# Reshaping a minibinder against ferrous iron transport protein A

The target was ferrous iron transport protein A.

Target sequence: MSGWAPGGALVSTVEVTATTVQRGDVIQLGGRACRVMDLFQLPQGAKRLLFESGELLTIHTRTRLAAVRVQRRR

Starting binder: MKKKRITKKDKRIARREARQAWREIKNLGGAVLGIYKSPRDFARENAPDYVDYIAAIVKEEDPDVDEDELRDFIRSELEKLI

The two are predicted to dock like this:
């Protein structure tokens, strides 16, 4: 699902992996929408996501997750 | 070629990491439902990556461990949690 926001931003649902996930991506954790604040590279291609909530999530090379992403053109 | 048996400490580390992984998998509900049939389906598809990752953590502390025995133990622990 995607739609436009004021200022020309596109809000869309994307599939992310350890290599494509970005700061600002919103992922559902335990039924709560959590925004990725930072990313840390780990061994074996894993990535650790730090959310603004303080929660951590480690994802691996085959992991595919649904995320909501805001793309700004300006 | 001698292989070191997995130790009590190795098992403790592996169990800890497997439990952490399962806790994280259970929290992924909304993030995986559009892609995987269930959290269990996600866990089974991704299990090889978890085994690789947990094995690497244990090997960092115990580099001489029998890797086949270690990986078998990790798979067993993950299967108990799924």
């Amino acid at each position: 699902m995607s739609g436009w926001a004021p200022g020309g931003a596109l809000v869309s649902t994307v599939e992310v992996t350890a290599t494509t996930v970005q700061r600002g991506d919103v992922i559902q954790l335990g039924g709560r929408a959590c925004r990725v604040m930072d990313l840390f590279q780990l061994p074996q291609g894993a990535k650790r996501l730090l959310f603004e909530s303080g929660e951590l999530l480690t994802i691996h090379t085959r992991t595919r997750l649904a995320a909501v992403r805001v793309q700004r053109r300006r | 070629m001698k292989k070191k048996r997995i130790t009590k400490k190795d098992k403790r580390i592996a169990r800890r990491e497997a439990r952490q992984a399962w806790r994280e998998i259970k929290n992924l509900g909304g993030a995986v439902l559009g892609i995987y049939k269930s959290p269990r389906d996600f866990a089974r598809e991704n299990a090889p990556d978890y085994v690789d990752y947990i094995a690497a953590i244990v090997k960092e502390e115990d580099p001489d461990v029998d890797e086949d025995e270690l990986r078998d133990f990790i798979r067993s622990e993950l299967e108990k949690l799924i």

Nothing here was measured: all structures and binding effects are computational predictions.

## The binder's loop and flanking helices

The first design combined I35D/Y50W/I57V. In the binder's loop, Ile35 had rested against target Glu15, Arg64, Leu65 and Ala66. On helix 2, Tyr50 had touched target His60, while Ile57 had no lasting contact. Predicted binding was reduced, and the starting binder remained the working design. The model could not place the variant reliably. Aspartate may have repelled Glu15, but no swap was isolated.

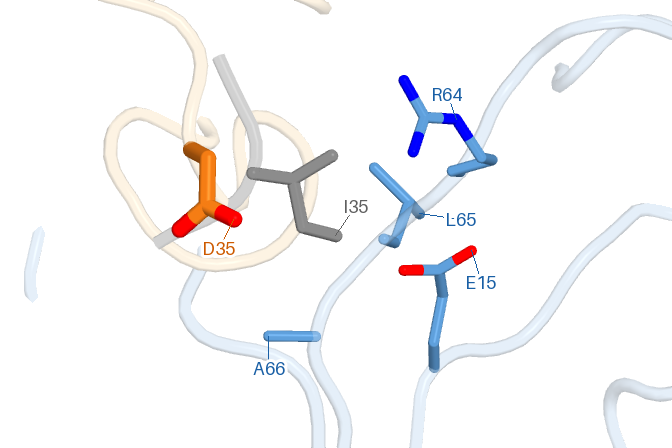
I35D overlaid on the earlier pose near target Glu15, Arg64, Leu65 and Ala66, with the old side chain gray, the new orange and target residues blue. Here and below, any dashes link polar atoms that lie close in one sampled model; the text goes by what most predictions agree on, which may be fewer bonds.

I35K alone replaced the same isoleucine beside target Glu15 and Arg64. The modelled interface improved, and this became the working design. Lys35 lay against Arg64 despite their like charges, and binder Glu45 lost its salt bridge to that arginine, so the contacts did not explain the gain.

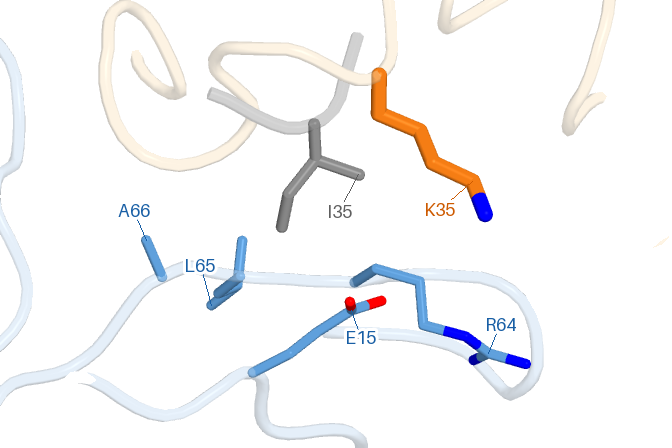
I35K beside target Glu15, Arg64, Leu65 and Ala66.

Next came A21G/E45M/Y50W. Ala21 on helix 1 had no regular partner, Glu45 had grazed target Arg62, and Tyr50 had met target His60. The predicted effect was positive, and all three swaps were kept. The binder shifted, giving its Glu24 a salt bridge to target Arg48, contact with Leu56 and a hydrogen bond to Thr58. The new residues themselves made little contact, so the benefit may have come from repositioning.

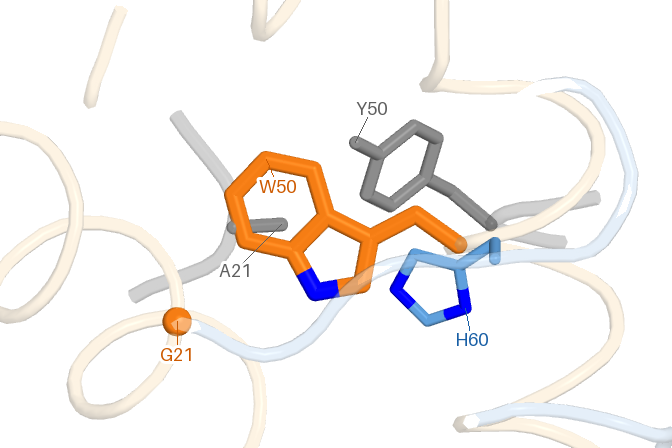
Y50W and A21G, with target His60.

## Helix 2 and its surroundings

N46S shortened an asparagine that had hydrogen-bonded to the backbone and side chain of target Thr63. The modelled interaction became much weaker. Ser46 held no contact, and neighbouring binder residues lost interactions with target Thr61, Arg62 and Thr63. Serine was probably too short to replace the amide's bonds.

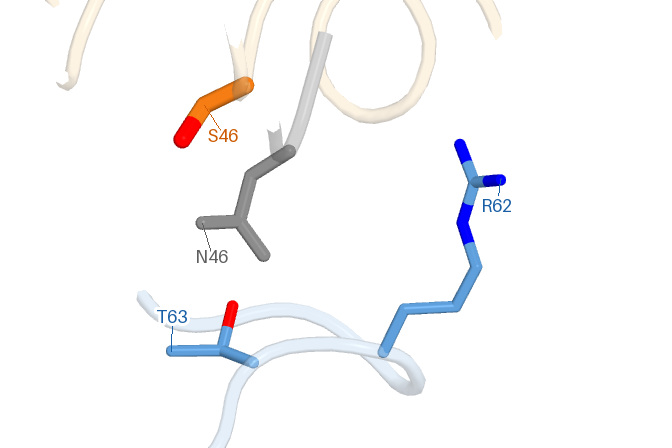
N46S near target Arg62 and Thr63.

In R5K/A31S/W50D, Arg5 had been free of the target, Ala31 had bonded backbone to backbone with target Gly30, and Trp50 had brushed target His60. This design was far less likely to bind, by the model. Asp50 hydrogen-bonded to His60, but the Gly30 bond vanished, along with binder Asp49's bond to the target Thr61 side chain. Those losses may have outweighed the gain.

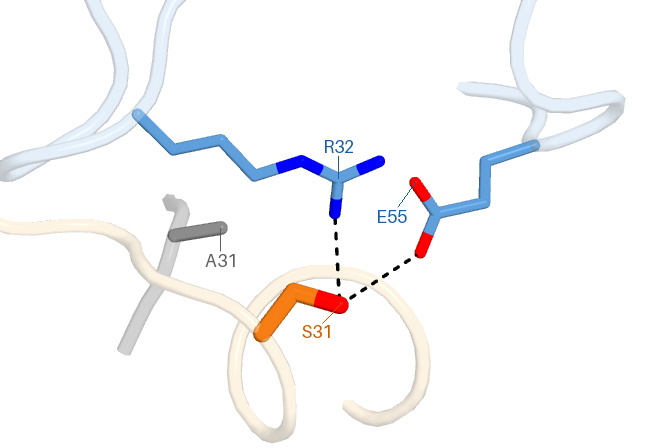
A31S near target Arg32 and Glu55, with the old binder overlaid on the new pose.

I57G removed a side chain that by now leaned on target Pro43. Predicted binding fell. Gly57 made no replacement contact, and glycine's flexibility may also have loosened helix 2.

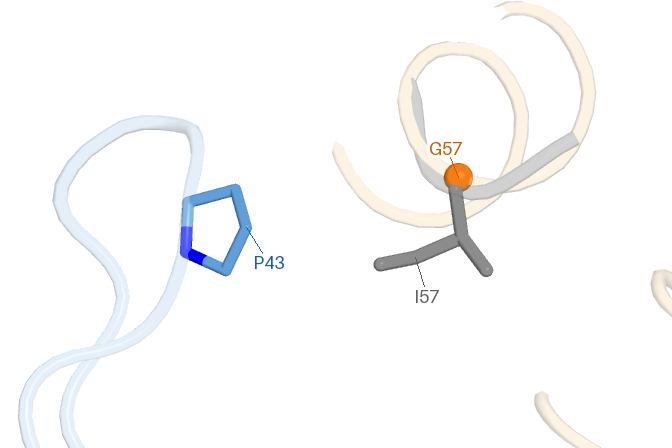
I57G beside target Pro43.

A18I/A31S/A56S changed three alanines: Ala18 had no target partner, Ala31 had bonded to target Gly30, and Ala56 had touched target Gln44. The predicted effect was negative. Both serines preserved those interactions and Ile18 added none, leaving the cause unclear.

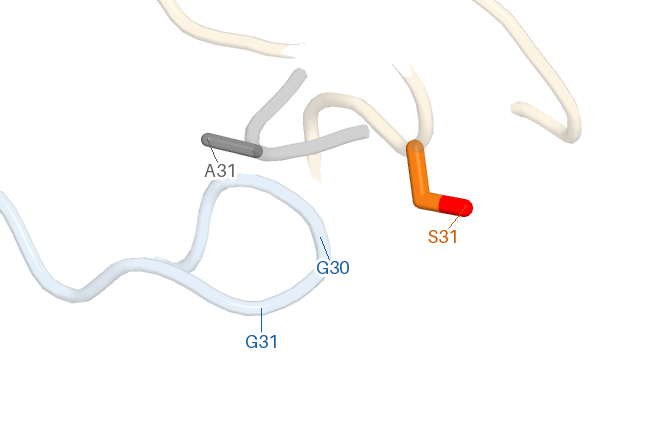
A31S near target Gly30 and Gly31, with the old binder overlaid on the new pose.

## Helix 1 and the target's strands

L28K/K35Y/D49Q spanned the interface. Leu28 had nestled among target Leu29, Phe51, Glu55 and Leu57, and Lys35 had touched target Arg64. Asp49 had engaged target His60, Thr61 and Arg62, with a salt bridge to the last. The modelled interface deteriorated. Tyr35 gained contacts and Lys28 paired with Glu55, but Lys28 left Phe51 and Leu57, and neutral Gln49 lacked the salt bridge. Either loss could have been responsible.

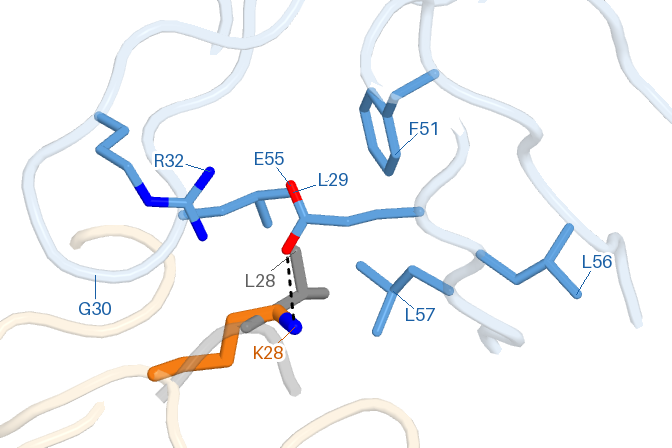
L28K among target Leu29, Phe51, Glu55 and Leu57.

E24Y replaced the glutamate that had paired with target Arg48, lain along Leu56 and Leu57, and hydrogen-bonded to Thr58. Predicted binding dropped sharply, and no dependable arrangement of the complex emerged. A bulky, neutral ring probably could not reproduce the carboxylate's polar network.

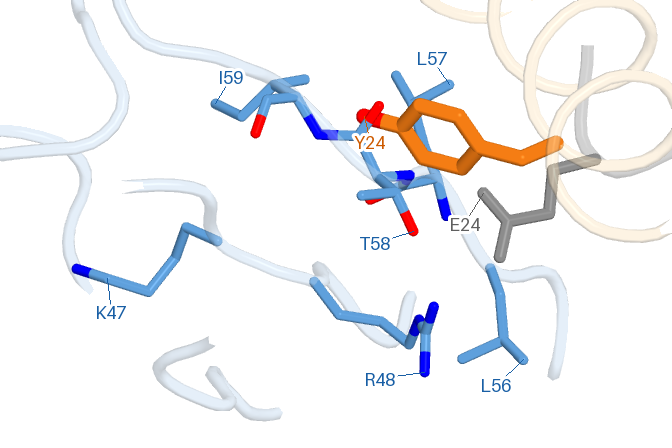
E24Y overlaid on the earlier pose near target Arg48, Leu56, Leu57 and Thr58.

E24D shortened that same glutamate, the partner of target Arg48 and Thr58, while retaining its charge. The modelled interaction weakened. Asp24 touched only target Leu56, suggesting that this site needed reach as well as charge.

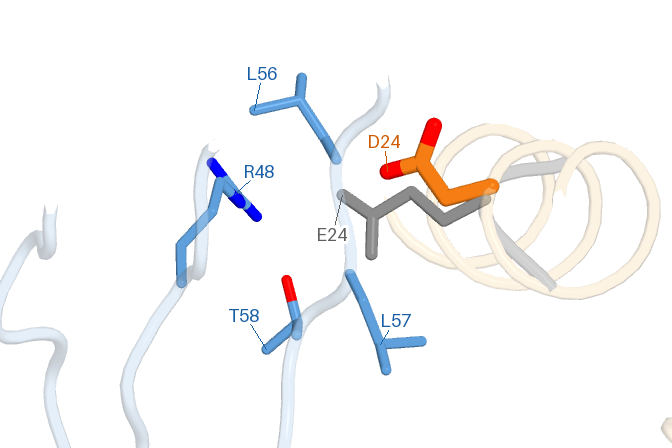
E24D beside target Arg48, Leu56, Leu57 and Thr58.

## Around the end of helix 1

V32G removed a loop side chain that had only skimmed target Leu29 and Gly30. Predicted binding improved, and the swap joined the working design. Gly32 touched those residues just as lightly, while binder Trp50 settled against target His60. Glycine may have allowed a less strained loop conformation.

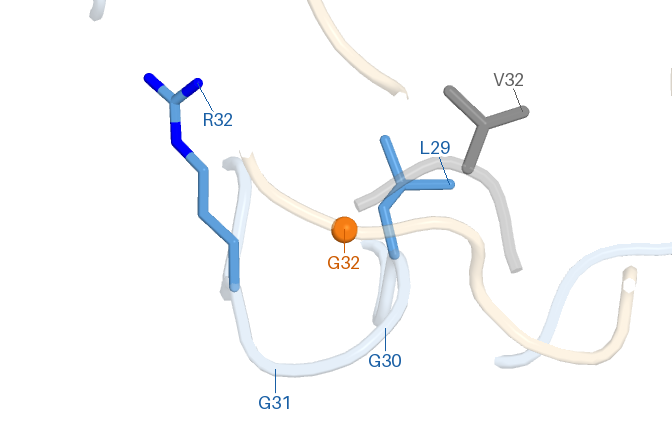
V32G near target Leu29 and Gly30, with the old binder overlaid on the new pose.

Further up helix 1, E17Q neutralized a glutamate at the fringe of target Arg48. By the model, this design was less likely to bind. Gln17 had no persistent contact, and longer-range attraction to the arginine may have been lost.

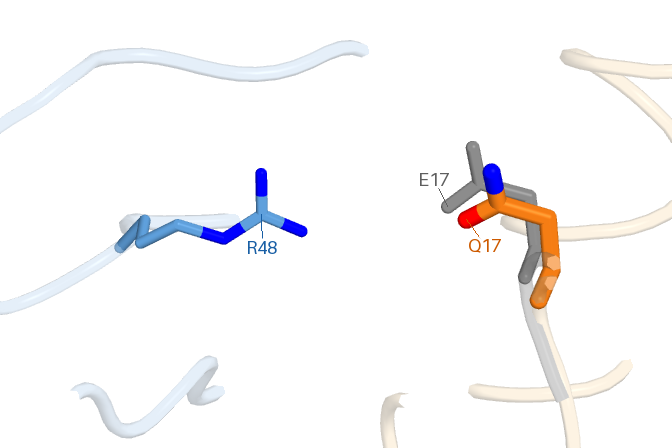
E17Q near target Arg48.

L28M/A31I/Y36R followed. Leu28 had occupied the patch around target Phe51, Ala31 had grazed target Leu29 and Gly31, and Tyr36 had hydrogen-bonded to the backbone of target Arg64. The predicted effect was strongly negative. Met28 kept leucine's partners and Ile31 met Leu29, but Arg36 disengaged. Repulsion from Arg64 was plausible, although the swaps were not separated.

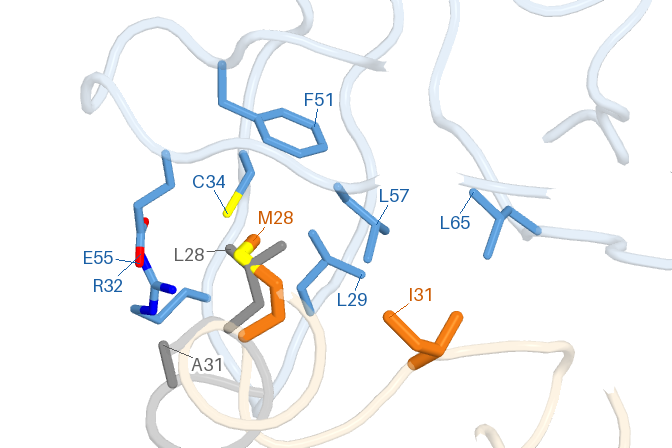
L28M and A31I near target Leu29, Phe51, Glu55 and Leu57.

## Across the helical face

In Q20E/I57V/R71K, Gln20 had lightly touched target Arg48, Ile57 had rested on target Pro43, and Arg71 on helix 3 had no target partner. The modelled interaction grew stronger, and all three swaps were carried forward. None of the new residues held a contact, though binder Tyr36 now reached target Thr63. Glu20 might have attracted Arg48 from a distance, but the contacts gave no firm explanation.

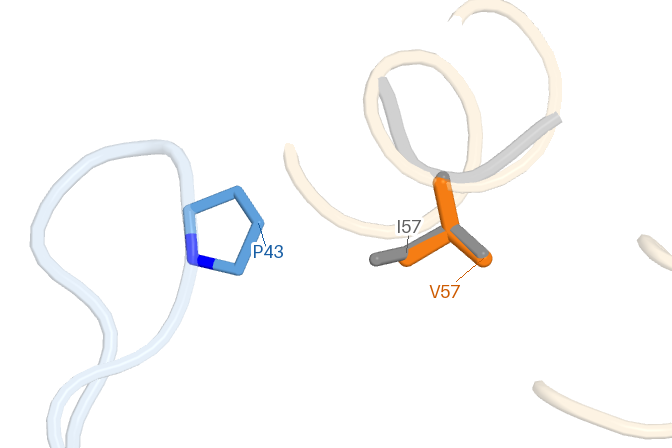
I57V beside target Pro43.

L28A/F42Y/D49E altered Leu28 at the target's Phe51 patch, Phe42 against target Leu57 and Thr63, and Asp49 at the target's His60–Arg62 loop. The modelled interface deteriorated markedly. Ala28 gave up the hydrophobic contacts, Tyr42 traded Leu57 for a bond to the backbone of target Thr58, and Glu49 kept the salt bridge without the hydrogen bonds. The binder's loop also lost backbone bonds to target Gln28 and Gly30, so the damage may have had several sources.

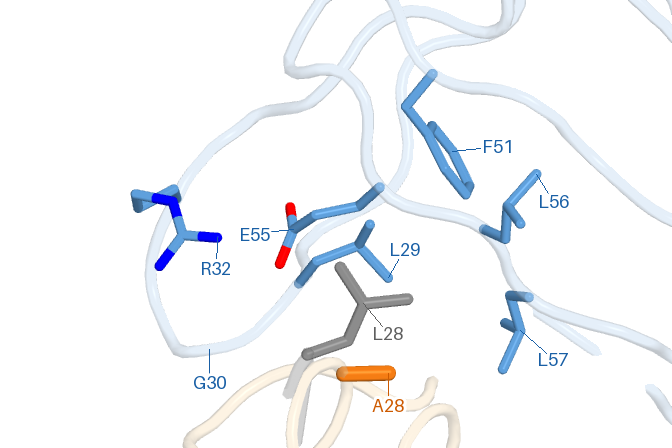
L28A among target Leu29, Gly30, Phe51 and Leu57.

D49H alone exchanged the aspartate that had bonded to target Thr61 and Arg62. Predicted binding was greatly reduced, and the model found no trustworthy placement. Larger and lacking a negative charge, histidine probably fitted this loop poorly.

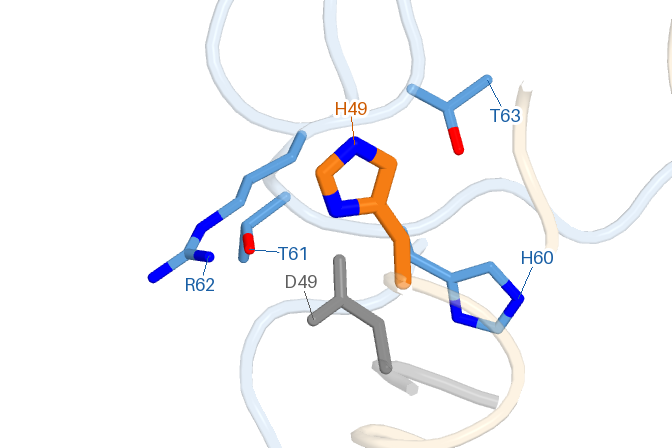
D49H near target His60, Thr61, Arg62 and Thr63.

K11R changed a helix 1 lysine with no target partner. Predicted binding was essentially unchanged, and the swap was not kept. Arg11 also stayed clear, consistent with a conservative change outside the interface, although binder Lys35 lost a salt bridge it had acquired with target Glu15.

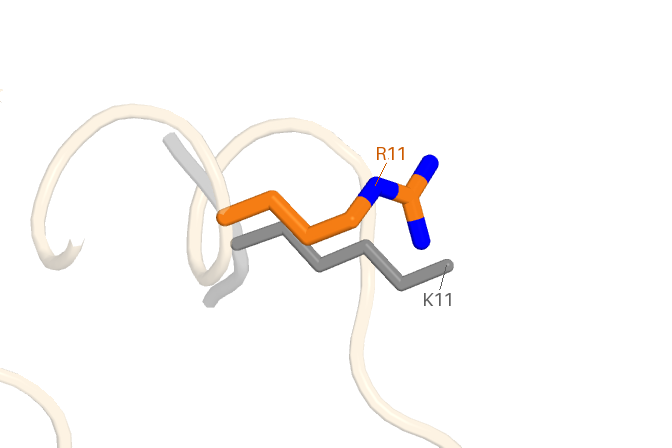
K11R, with no target residue close enough to draw.

## The target's His60 loop

W50T replaced the tryptophan lying against target His60. The design became much less likely to bind, by the model. Thr50 hydrogen-bonded to His60, but binder Asn46 lost part of its hold on target Thr63. The broad ring may have seated helix 2 in a way a small polar group could not.

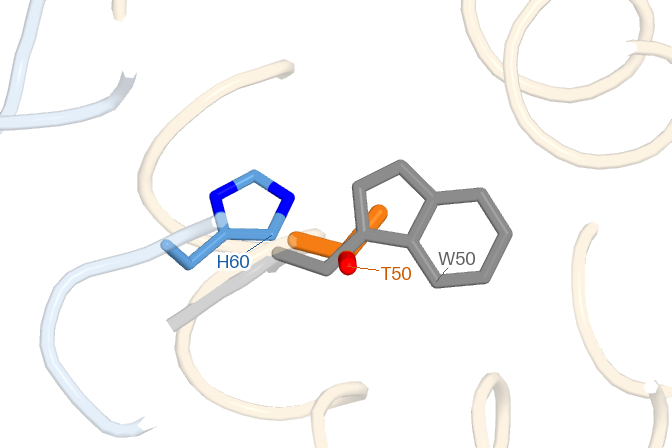
W50T beside target His60.

In L33W/D49W/A56D, Leu33 had touched target Leu29, Asp49 had gripped target Thr61 and Arg62, and Ala56 had met target Gln44. The modelled interaction weakened greatly. Trp33 added contact with target Leu57 and Asp56 bonded to Gln44, while Trp49 lay against target Ala46, Thr58 and His60. Losing Asp49's polar network was a likely contributor, as with D49H.

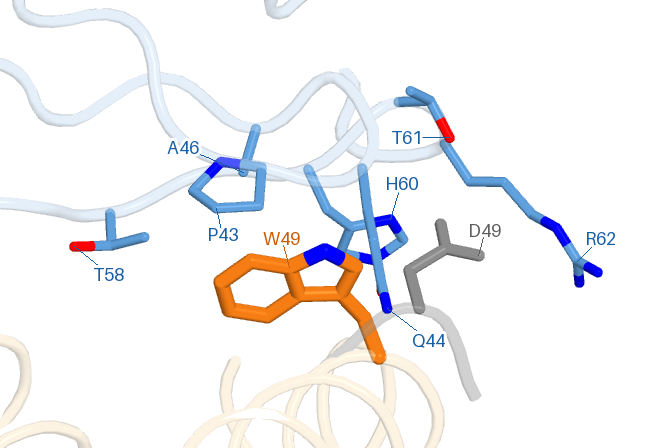
D49W near target Ala46, Thr58, His60, Thr61 and Arg62.

## The whole interface

The best design came from the Q20E/I57V/R71K step and carried Q20E/A21G/V32G/I35K/E45M/Y50W/I57V/R71K in all. Its predicted binding was greatly improved over the start, and its interface was modelled with confidence.

Final binder: MKKKRITKKDKRIARREAREGWREIKNLGGAGLGKYKSPRDFARMNAPDWVDYIAAVVKEEDPDVDEDELKDFIRSELEKLI

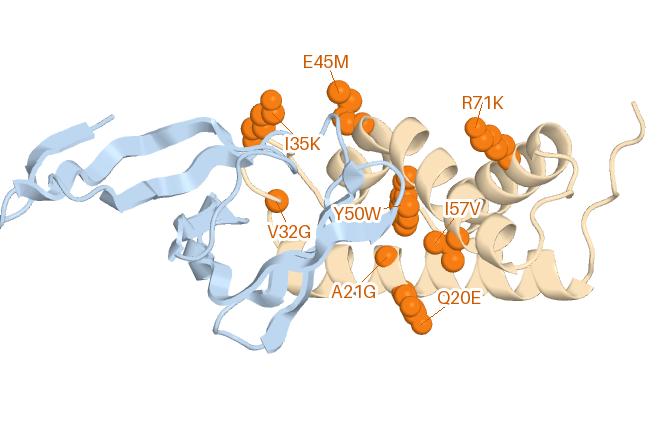
The final complex, with the target pale blue, the binder pale orange and side chains changed from the start as orange spheres.

The predictions favored precisely sized polar anchors on the binder: Glu24 for target Arg48 and Thr58, Asn46 for target Thr63, and Asp49 for target Thr61 and Arg62. Around them they favored hydrophobic cover, with Leu28 at the target's Phe51 patch and a large aromatic at binder position 50 against target His60. Binder Phe42 covered target Leu57 and Thr63, and the unvaried Tyr53 covered target Leu42, Pro43, Ala46 and His60. In the binder's loop, the preferred residues were Gly32, bonding through its backbone to target Gly30, and Lys35, paired with target Glu15.

The predictions argued against resizing or neutralizing the anchors, placing small polar residues at binder position 50, neutralizing binder Glu17, or putting glycine at position 57. New hydrogen bonds generally failed to compensate when established interactions were lost.